# Mutating a nanobody against a NIPSNAP domain-containing protein

The target is a NIPSNAP domain-containing protein from Chloroflexota.

Target sequence: MTKHIVPRYKLVLCYDPKPGQLETYYNFVMNELVPAVQEMELYMFEVYHTLWGDFPHRQAEFVAEDLAIIHTALESDTWQTLEQTLMQYVTKYRRKIIPFRRGFQL

Starting nanobody, numbered sequentially along the chain: QVQLVESGGGVVQPGRSLRLSCAASGFTISNYWMGWYRQAPGKQRELVARINAIINYTNYADSVKGRFTISRDNSKNTMYLQMNSLKPEDTAVYYCAAIRIYLLPEEYAHWGQGTQVTVSS

Co-folded model of the target and the binder:
Amino acid sequence: MTKHIVPRYKLVLCYDPKPGQLETYYNFVMNELVPAVQEMELYMFEVYHTLWGDFPHRQAEFVAEDLAIIHTALESDTWQTLEQTLMQYVTKYRRKIIPFRRGFQL
Amino acid sequence: QVQLVESGGGVVQPGRSLRLSCAASGFTISNYWMGWYRQAPGKQRELVARINAIINYTNYADSVKGRFTISRDNSKNTMYLQMNSLKPEDTAVYYCAAIRIYLLPEEYAHWGQGTQVTVSS
Repeated sequence: MTKHIVPRYKLVLCYDPKPGQLETYYNFVMNELVPAVQEMELYMFEVYHTLWGDFPHRQAEFVAEDLAIIHTALESDTWQTLEQTLMQYVTKYRRKIIPFRRGFQL
Repeated sequence: QVQLVESGGGVVQPGRSLRLSCAASGFTISNYWMGWYRQAPGKQRELVARINAIINYTNYADSVKGRFTISRDNSKNTMYLQMNSLKPEDTAVYYCAAIRIYLLPEEYAHWGQGTQVTVSS
């Protein structure tokens, strides 16, 4: 069955991946973090990154249909374990929830 | 083996329509941003349209909005580009791509070999 969601909220993670751990970081994100959060109905939408400065800067965006989906996920043991693991590979970690906006596409 | 195969290109008169198809094998398109890109001779490759195949969310280049429609059929592992009201400036090689969301400096992407669209006036 094809999923059709109307995204209404974003969970945004902002951080700097540590130098020397990029491969482990990407393996964790691709093989553990993203699959797990998608089972909680948070869908990877965009990743923004820059090559400026000493470390790459990342902003990973997950979209959800309802705000309650995000709050339930953030309160789960699964999320807390994944977040602690992510924080081992990154610095300056922060997260926020913002409304989804259609503008600035392409 | 991972493969994207485009079809549906051709030579058409201005104002006509074409429908491009991109059949994927070796991976499931439902977990990717799928996109159509084009490259005219002597120009840089540019994004035409993309779709998040999980949530069916789409983006279009300004030059094709209202004329082109991207769609997908996950059961056939295939993406489409309906191209209406074609103009000579739409002449290009059209490539399909599957782009996994990336947290590395280089992107992980799968590309087709391209299909020629020629709009002759």

All structures here are computed models of the target with its binder, so every binding outcome is a prediction rather than a measurement.

## Step 1: I54F + Y57I

What happens if the binder's CDR2 loop gains one aromatic ring and loses another, through I54F + Y57I?

Result: Predicted binding is reduced, and the starting design remains the current lead. In that design, I54 rests against target Y43, and Y57 against target F45 and F100. The variant cannot be placed reliably, so contacts do not explain the loss.

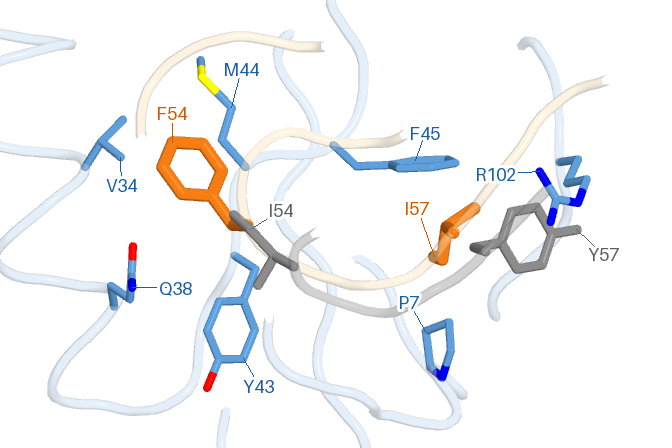
I54F + Y57I near target Y43, M44 and F45, with old side chains gray, new ones orange and target residues blue. Only one of the repeated predictions is pictured each time, with dashes for its possible hydrogen bonds; only those that persist from model to model count as bonds in the text.

## Step 2: R50Y + L103S

How does the binder respond to R50Y + L103S, which removes a charge from CDR2 and puts a small polar residue in CDR3?

Result: The pair reduces predicted binding and is dropped. R50 forms a salt bridge with target E46, which tyrosine cannot do, and L103 touches target Y26. Either loss could matter, but the variant's position is uncertain.

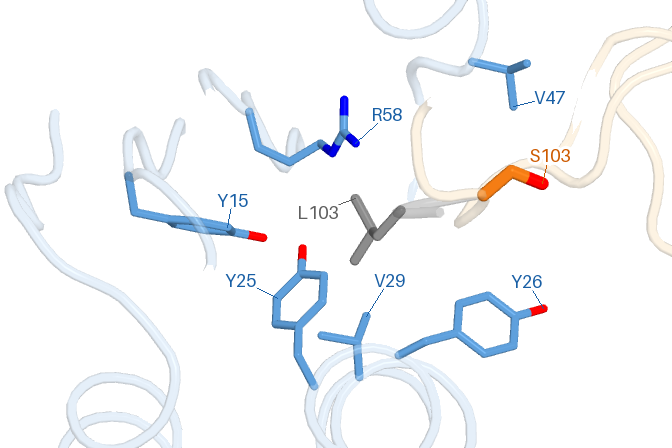
L103S beside target Y25, Y26 and V29.

## Step 3: N59I + I101Y

What comes of N59I + I101Y, a hydrophobic side chain in CDR2 and a larger one in CDR3?

Result: Predicted binding is essentially unchanged, so the current lead stays. Binder residue 59 switches from target L106 to E46. Residue 101 keeps target M44 and trades F45 for M30 and V34, while binder I54 picks up target Q38. New contacts need not add up to a net gain.

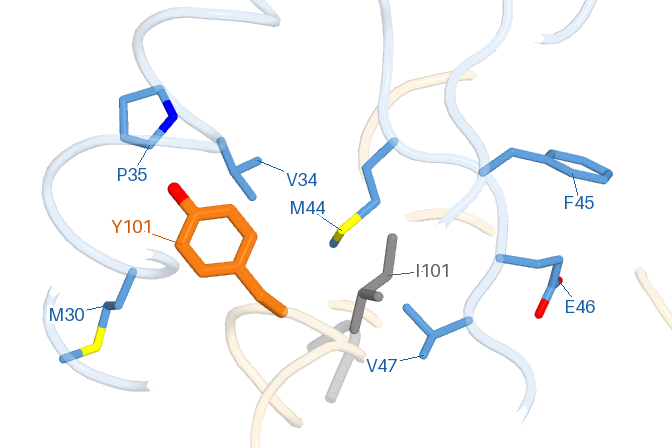
I101Y among target M30, V34, M44 and F45.

## Step 4: R100L + L103P + Y108N

Does reworking CDR3 with R100L + L103P + Y108N make a difference?

Result: Predicted binding stays about the same, and none of the mutations is kept. Binder R100 only grazes target M30, and L100, Y108 and N108 have no lasting partner, so there may be little to lose. Proline at 103 meets target V47 in place of Y26.

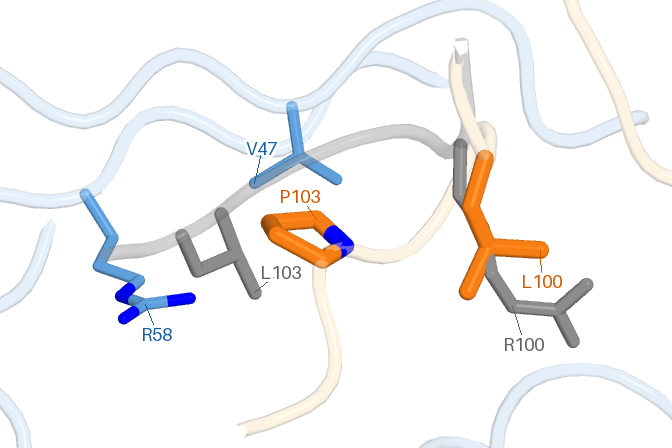
L103P and R100L near target V47 and R58, with the old binder superimposed on the new pose.

## Step 5: I55F + R100I

What if I55F + R100I enlarges a hydrophobic residue in CDR2 and removes a charge from CDR3?

Result: This reduces predicted binding, and the current lead stands. Binder I55 nestles against target I5, Y43 and F45, whereas R100 hardly reaches the target. A ring may fit poorly at 55, though without a dependable model of the variant that is only an inference.

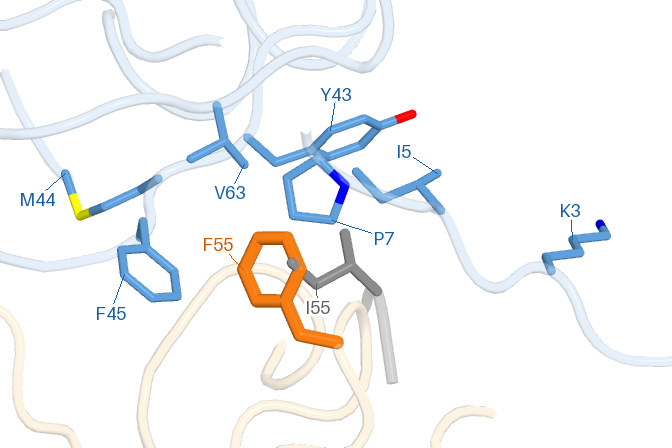
I55F with target I5, Y43 and F45.

## Step 6: Y57R + L103Y

How does Y57R + L103Y fare, with a positive charge in CDR2 and a ring in CDR3?

Result: Predicted binding is sharply reduced, so both are discarded. Arginine may be a poor match for target F45 and F100, the aromatic neighbors of binder Y57, and tyrosine may not fit where L103 meets target Y26. No reliable arrangement emerges to test either idea.

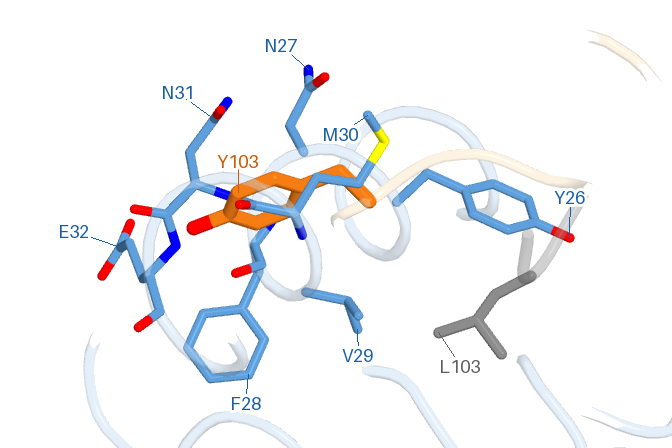
L103Y near target Y26, V29 and M30, with the variant overlaid on the earlier design's pose.

## Step 7: I54F + L103R

What about a ring in CDR2 and a positive charge in CDR3, with I54F + L103R?

Result: Predicted binding is improved, and this variant becomes the current lead. F54 keeps the contact with target Y43, extends to V34 and M44, and makes a backbone-to-backbone hydrogen bond with K3. R103 still lies against target Y26, adding a salt bridge to E23 and a backbone hydrogen bond to H49. Arginine plausibly suits this spot because its long stem can cover a ring while its tip reaches an acid.

Elsewhere, binder N56 pairs with the backbone of target K3, and binder N31 and Y102 meet target M30 and Y26, respectively. Neither mutation can take sole credit, and I54F was also part of the loss in step 1.

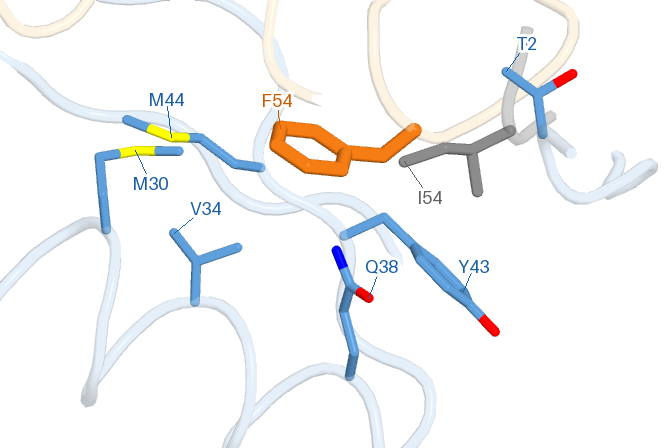
I54F among target V34, Q38, Y43 and M44.

## Step 8: N52L + Y57F

What follows when N52L + Y57F strips polar groups from CDR2?

Result: Predicted binding is greatly reduced, and the pair is set aside. In the current lead, N52 hydrogen-bonds to the backbone of target M44, and Y57 to target R102. Neither new side chain can form such bonds, a possible cause that the variant's uncertain placement cannot confirm.

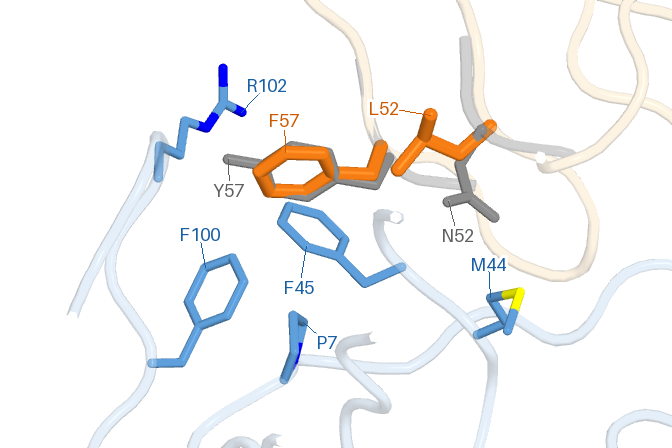
N52L + Y57F beside target M44, F45, F100 and R102.

## Step 9: R50H + R103L

Suppose R50H + R103L replaces two of the binder's arginines: what then?

Result: Predicted binding is reduced, so the arginines stay. H50 still hydrogen-bonds to target E46 and touches target F104, but the salt bridge is gone. L103 holds none of the contacts that R103 makes. The binder also shifts, parting its W33 from target F45 and its F54 from target Y43. The salt bridges may therefore help set its orientation.

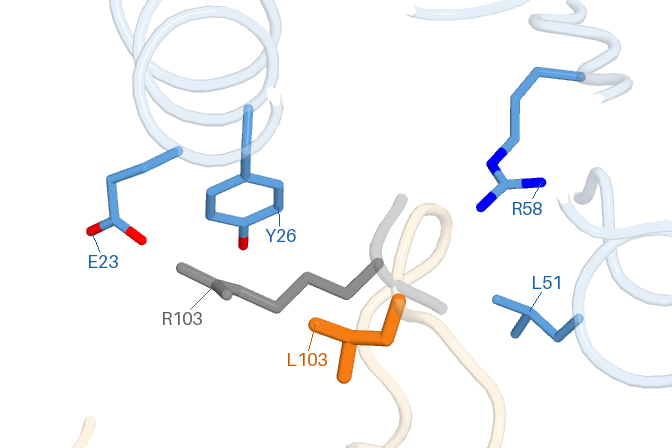
R103L near target E23, Y26 and R58.

## Step 10: R50K + F54R + L104H

Where does R50K + F54R + L104H take us, keeping one charge and making two hydrophobic positions polar?

Result: There is a large reduction in predicted binding, and nothing carries forward. Lysine may not reproduce the bridge from binder R50 to target E46, R54 brings charge to a site facing target V34, Y43 and M44, and H104 replaces a leucine lying on target P56. The model is too uncertain to separate these effects.

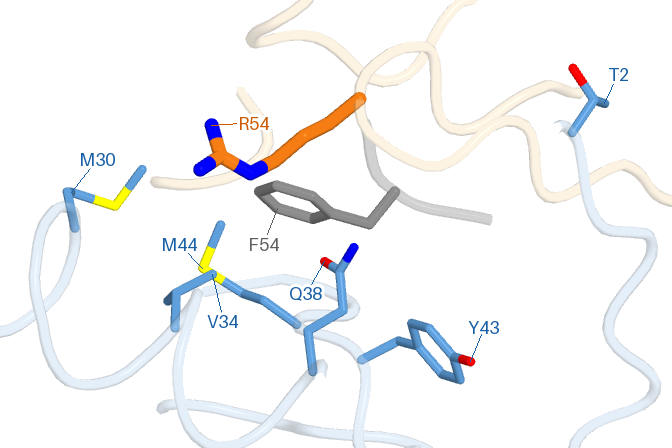
F54R with target V34, Y43 and M44.

## Step 11: N52S + Y57H

What if two CDR2 side chains shrink but remain polar, as in N52S + Y57H?

Result: Predicted binding is strongly reduced, leaving the current lead in place. The variant has no trustworthy pose. Serine and histidine can both form hydrogen bonds, so the original links to the target's M44 backbone and R102 may depend on reach and geometry as well as polarity.

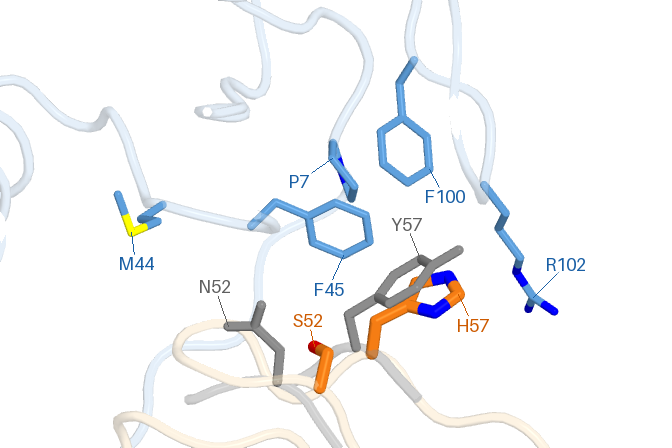
N52S + Y57H near target M44, F45 and R102.

## Step 12: W33V + I55N

What is the effect of W33V + I55N, a smaller residue in CDR1 and a polar one in CDR2?

Result: The pair greatly reduces predicted binding and is not kept. Binder W33 hydrogen-bonds to the backbone of target F45 and leans on F45 and E46, while binder I55 covers target I5, Y43 and F45. Disturbing both may cost too much around F45, although the new contacts cannot be read with confidence.

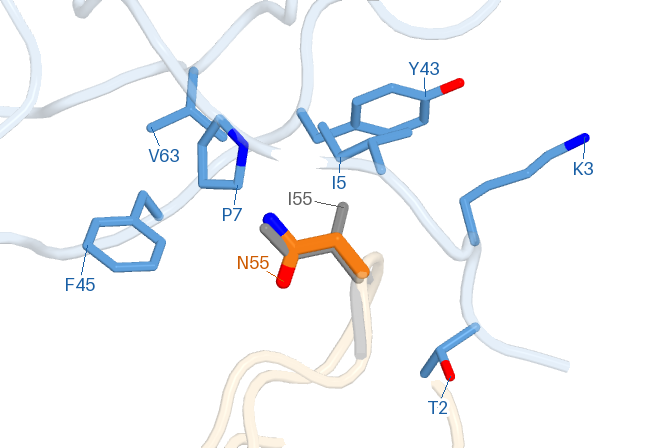
I55N beside target I5, Y43 and F45, with the variant overlaid on the earlier design's pose.

## Step 13: W33L + Y57I + Y102F

How does W33L + Y57I + Y102F play out, removing a hydrogen-bonding group from each CDR?

Result: Together they improve predicted binding and give us a new current lead. Binder Y102 touches target Y26 and M30, whereas F102 settles among V29, M30, V34, M44 and V47, a hydrophobic patch that plausibly prefers a ring without a hydroxyl. Binder I57 keeps target F45 and exchanges F100 and R102 for P7. L33 loses the hydrogen bond to target F45 and only brushes the surface.

Binder N52 and N59 gain hydrogen bonds to the target's F45 backbone and R102, respectively, and F54 trades target Y43 for Q38. Binder N31 and I55 lose some packing. F102 is a tempting explanation, but no variant isolates it.

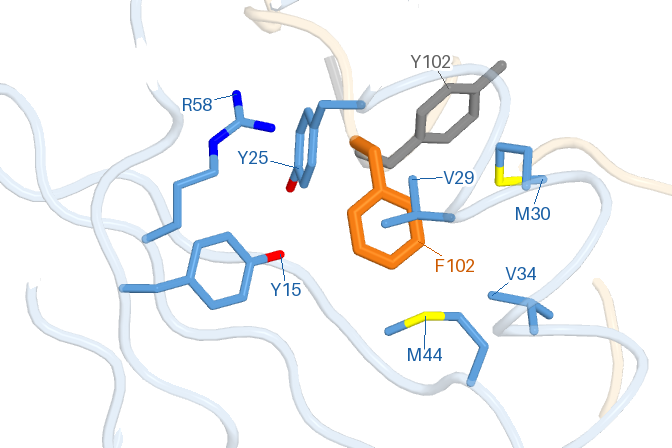
Y102F among target V29, M30, V34 and M44.

## Step 14: I101P + F102I + R103G

What happens when I101P + F102I + R103G rewrites three consecutive CDR3 residues?

Result: Predicted binding is reduced by a wide margin, and the current lead holds. Residue 101 moves from target E46 and V47 to M30 and M44. I102 reaches target Y25 and Y26 but gives up V34 and M44. G103 keeps a backbone hydrogen bond to target R58, yet has no side chain for E23 or Y26. Binder F54 also leaves target Q38. The new packing apparently fails to repay these losses.

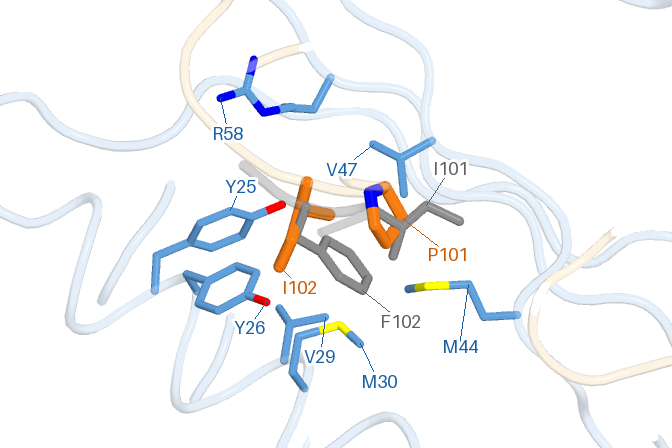
I101P and F102I near target Y26, M30, M44 and V47.

## Step 15: L33W + Y108F

What does L33W + Y108F do, returning tryptophan to CDR1 and removing a hydroxyl from CDR3?

Result: Predicted binding is improved, and both mutations enter the current lead. Where L33 scarcely meets the target, W33 presses against M44 and F45 and regains its hydrogen bond to the F45 backbone, although binder N59 loses its bond to target R102. Residue 108 makes no persistent contact in either form, so tryptophan is the likelier contributor, though it is not tested alone.

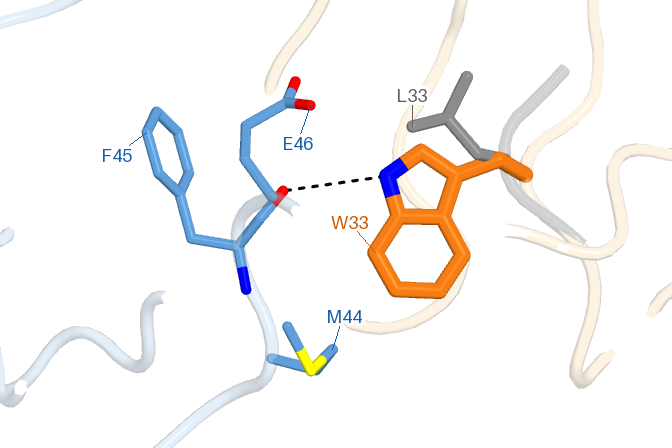
L33W beside target M44, F45 and E46.

## Step 16: W33F + F102T

How does the binder take W33F + F102T, a smaller ring in CDR1 and a small polar residue in CDR3?

Result: With this pair predicted binding is reduced, and neither mutation is adopted. F33 retains target M44 and F45 but cannot donate the hydrogen bond. T102 touches only target V47 and H49, leaving most of the hydrophobic patch. Binder R100 takes over target E23 and Y26 from R103, which seemingly does not compensate.

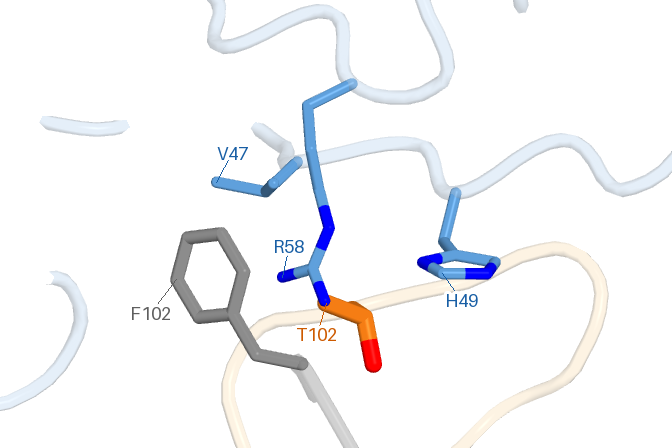
F102T near target V47, H49 and R58, with the old binder superimposed on the new pose.

## What does this target want from a binder?

The best design comes from step 15 and differs from the start by I54F + Y57I + Y102F + L103R + Y108F. Its predicted binding is greatly improved, and its interface is modeled with moderate confidence.

Final sequence: QVQLVESGGGVVQPGRSLRLSCAASGFTISNYWMGWYRQAPGKQRELVARINAFINITNYADSVKGRFTISRDNSKNTMYLQMNSLKPEDTAVYYCAAIRIFRLPEEFAHWGQGTQVTVSS

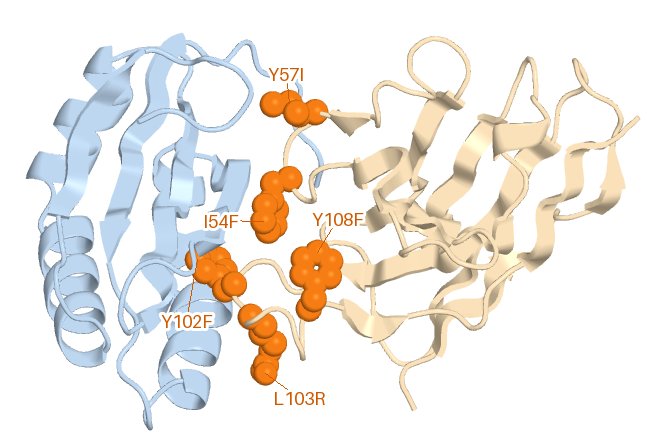
The whole final complex, with the target pale blue, the binder pale orange and side chains that differ from the start as orange spheres.

Because every step combines mutations, preferences at single positions are inferences. Along the target strand from M44 to E46, the predictions favor well-placed polar groups: binder W33 and N52 to hydrogen-bond to the backbone, and R50 to pair with E46.

Around that strand they favor hydrophobic side chains. Binder F102 covers target V29, M30, V34, M44 and V47, and F54 covers V34, Q38 and M44. Binder I55 meets target I5 and Y43, and I57 meets F45. At binder position 103, arginine serves both target E23 and Y26, while position 108 has no steady role at the interface.

The predictions disfavor every tested combination that replaces binder R50, N52 or I55, as well as those that take the ring from F54 or F102 or the charge from R103.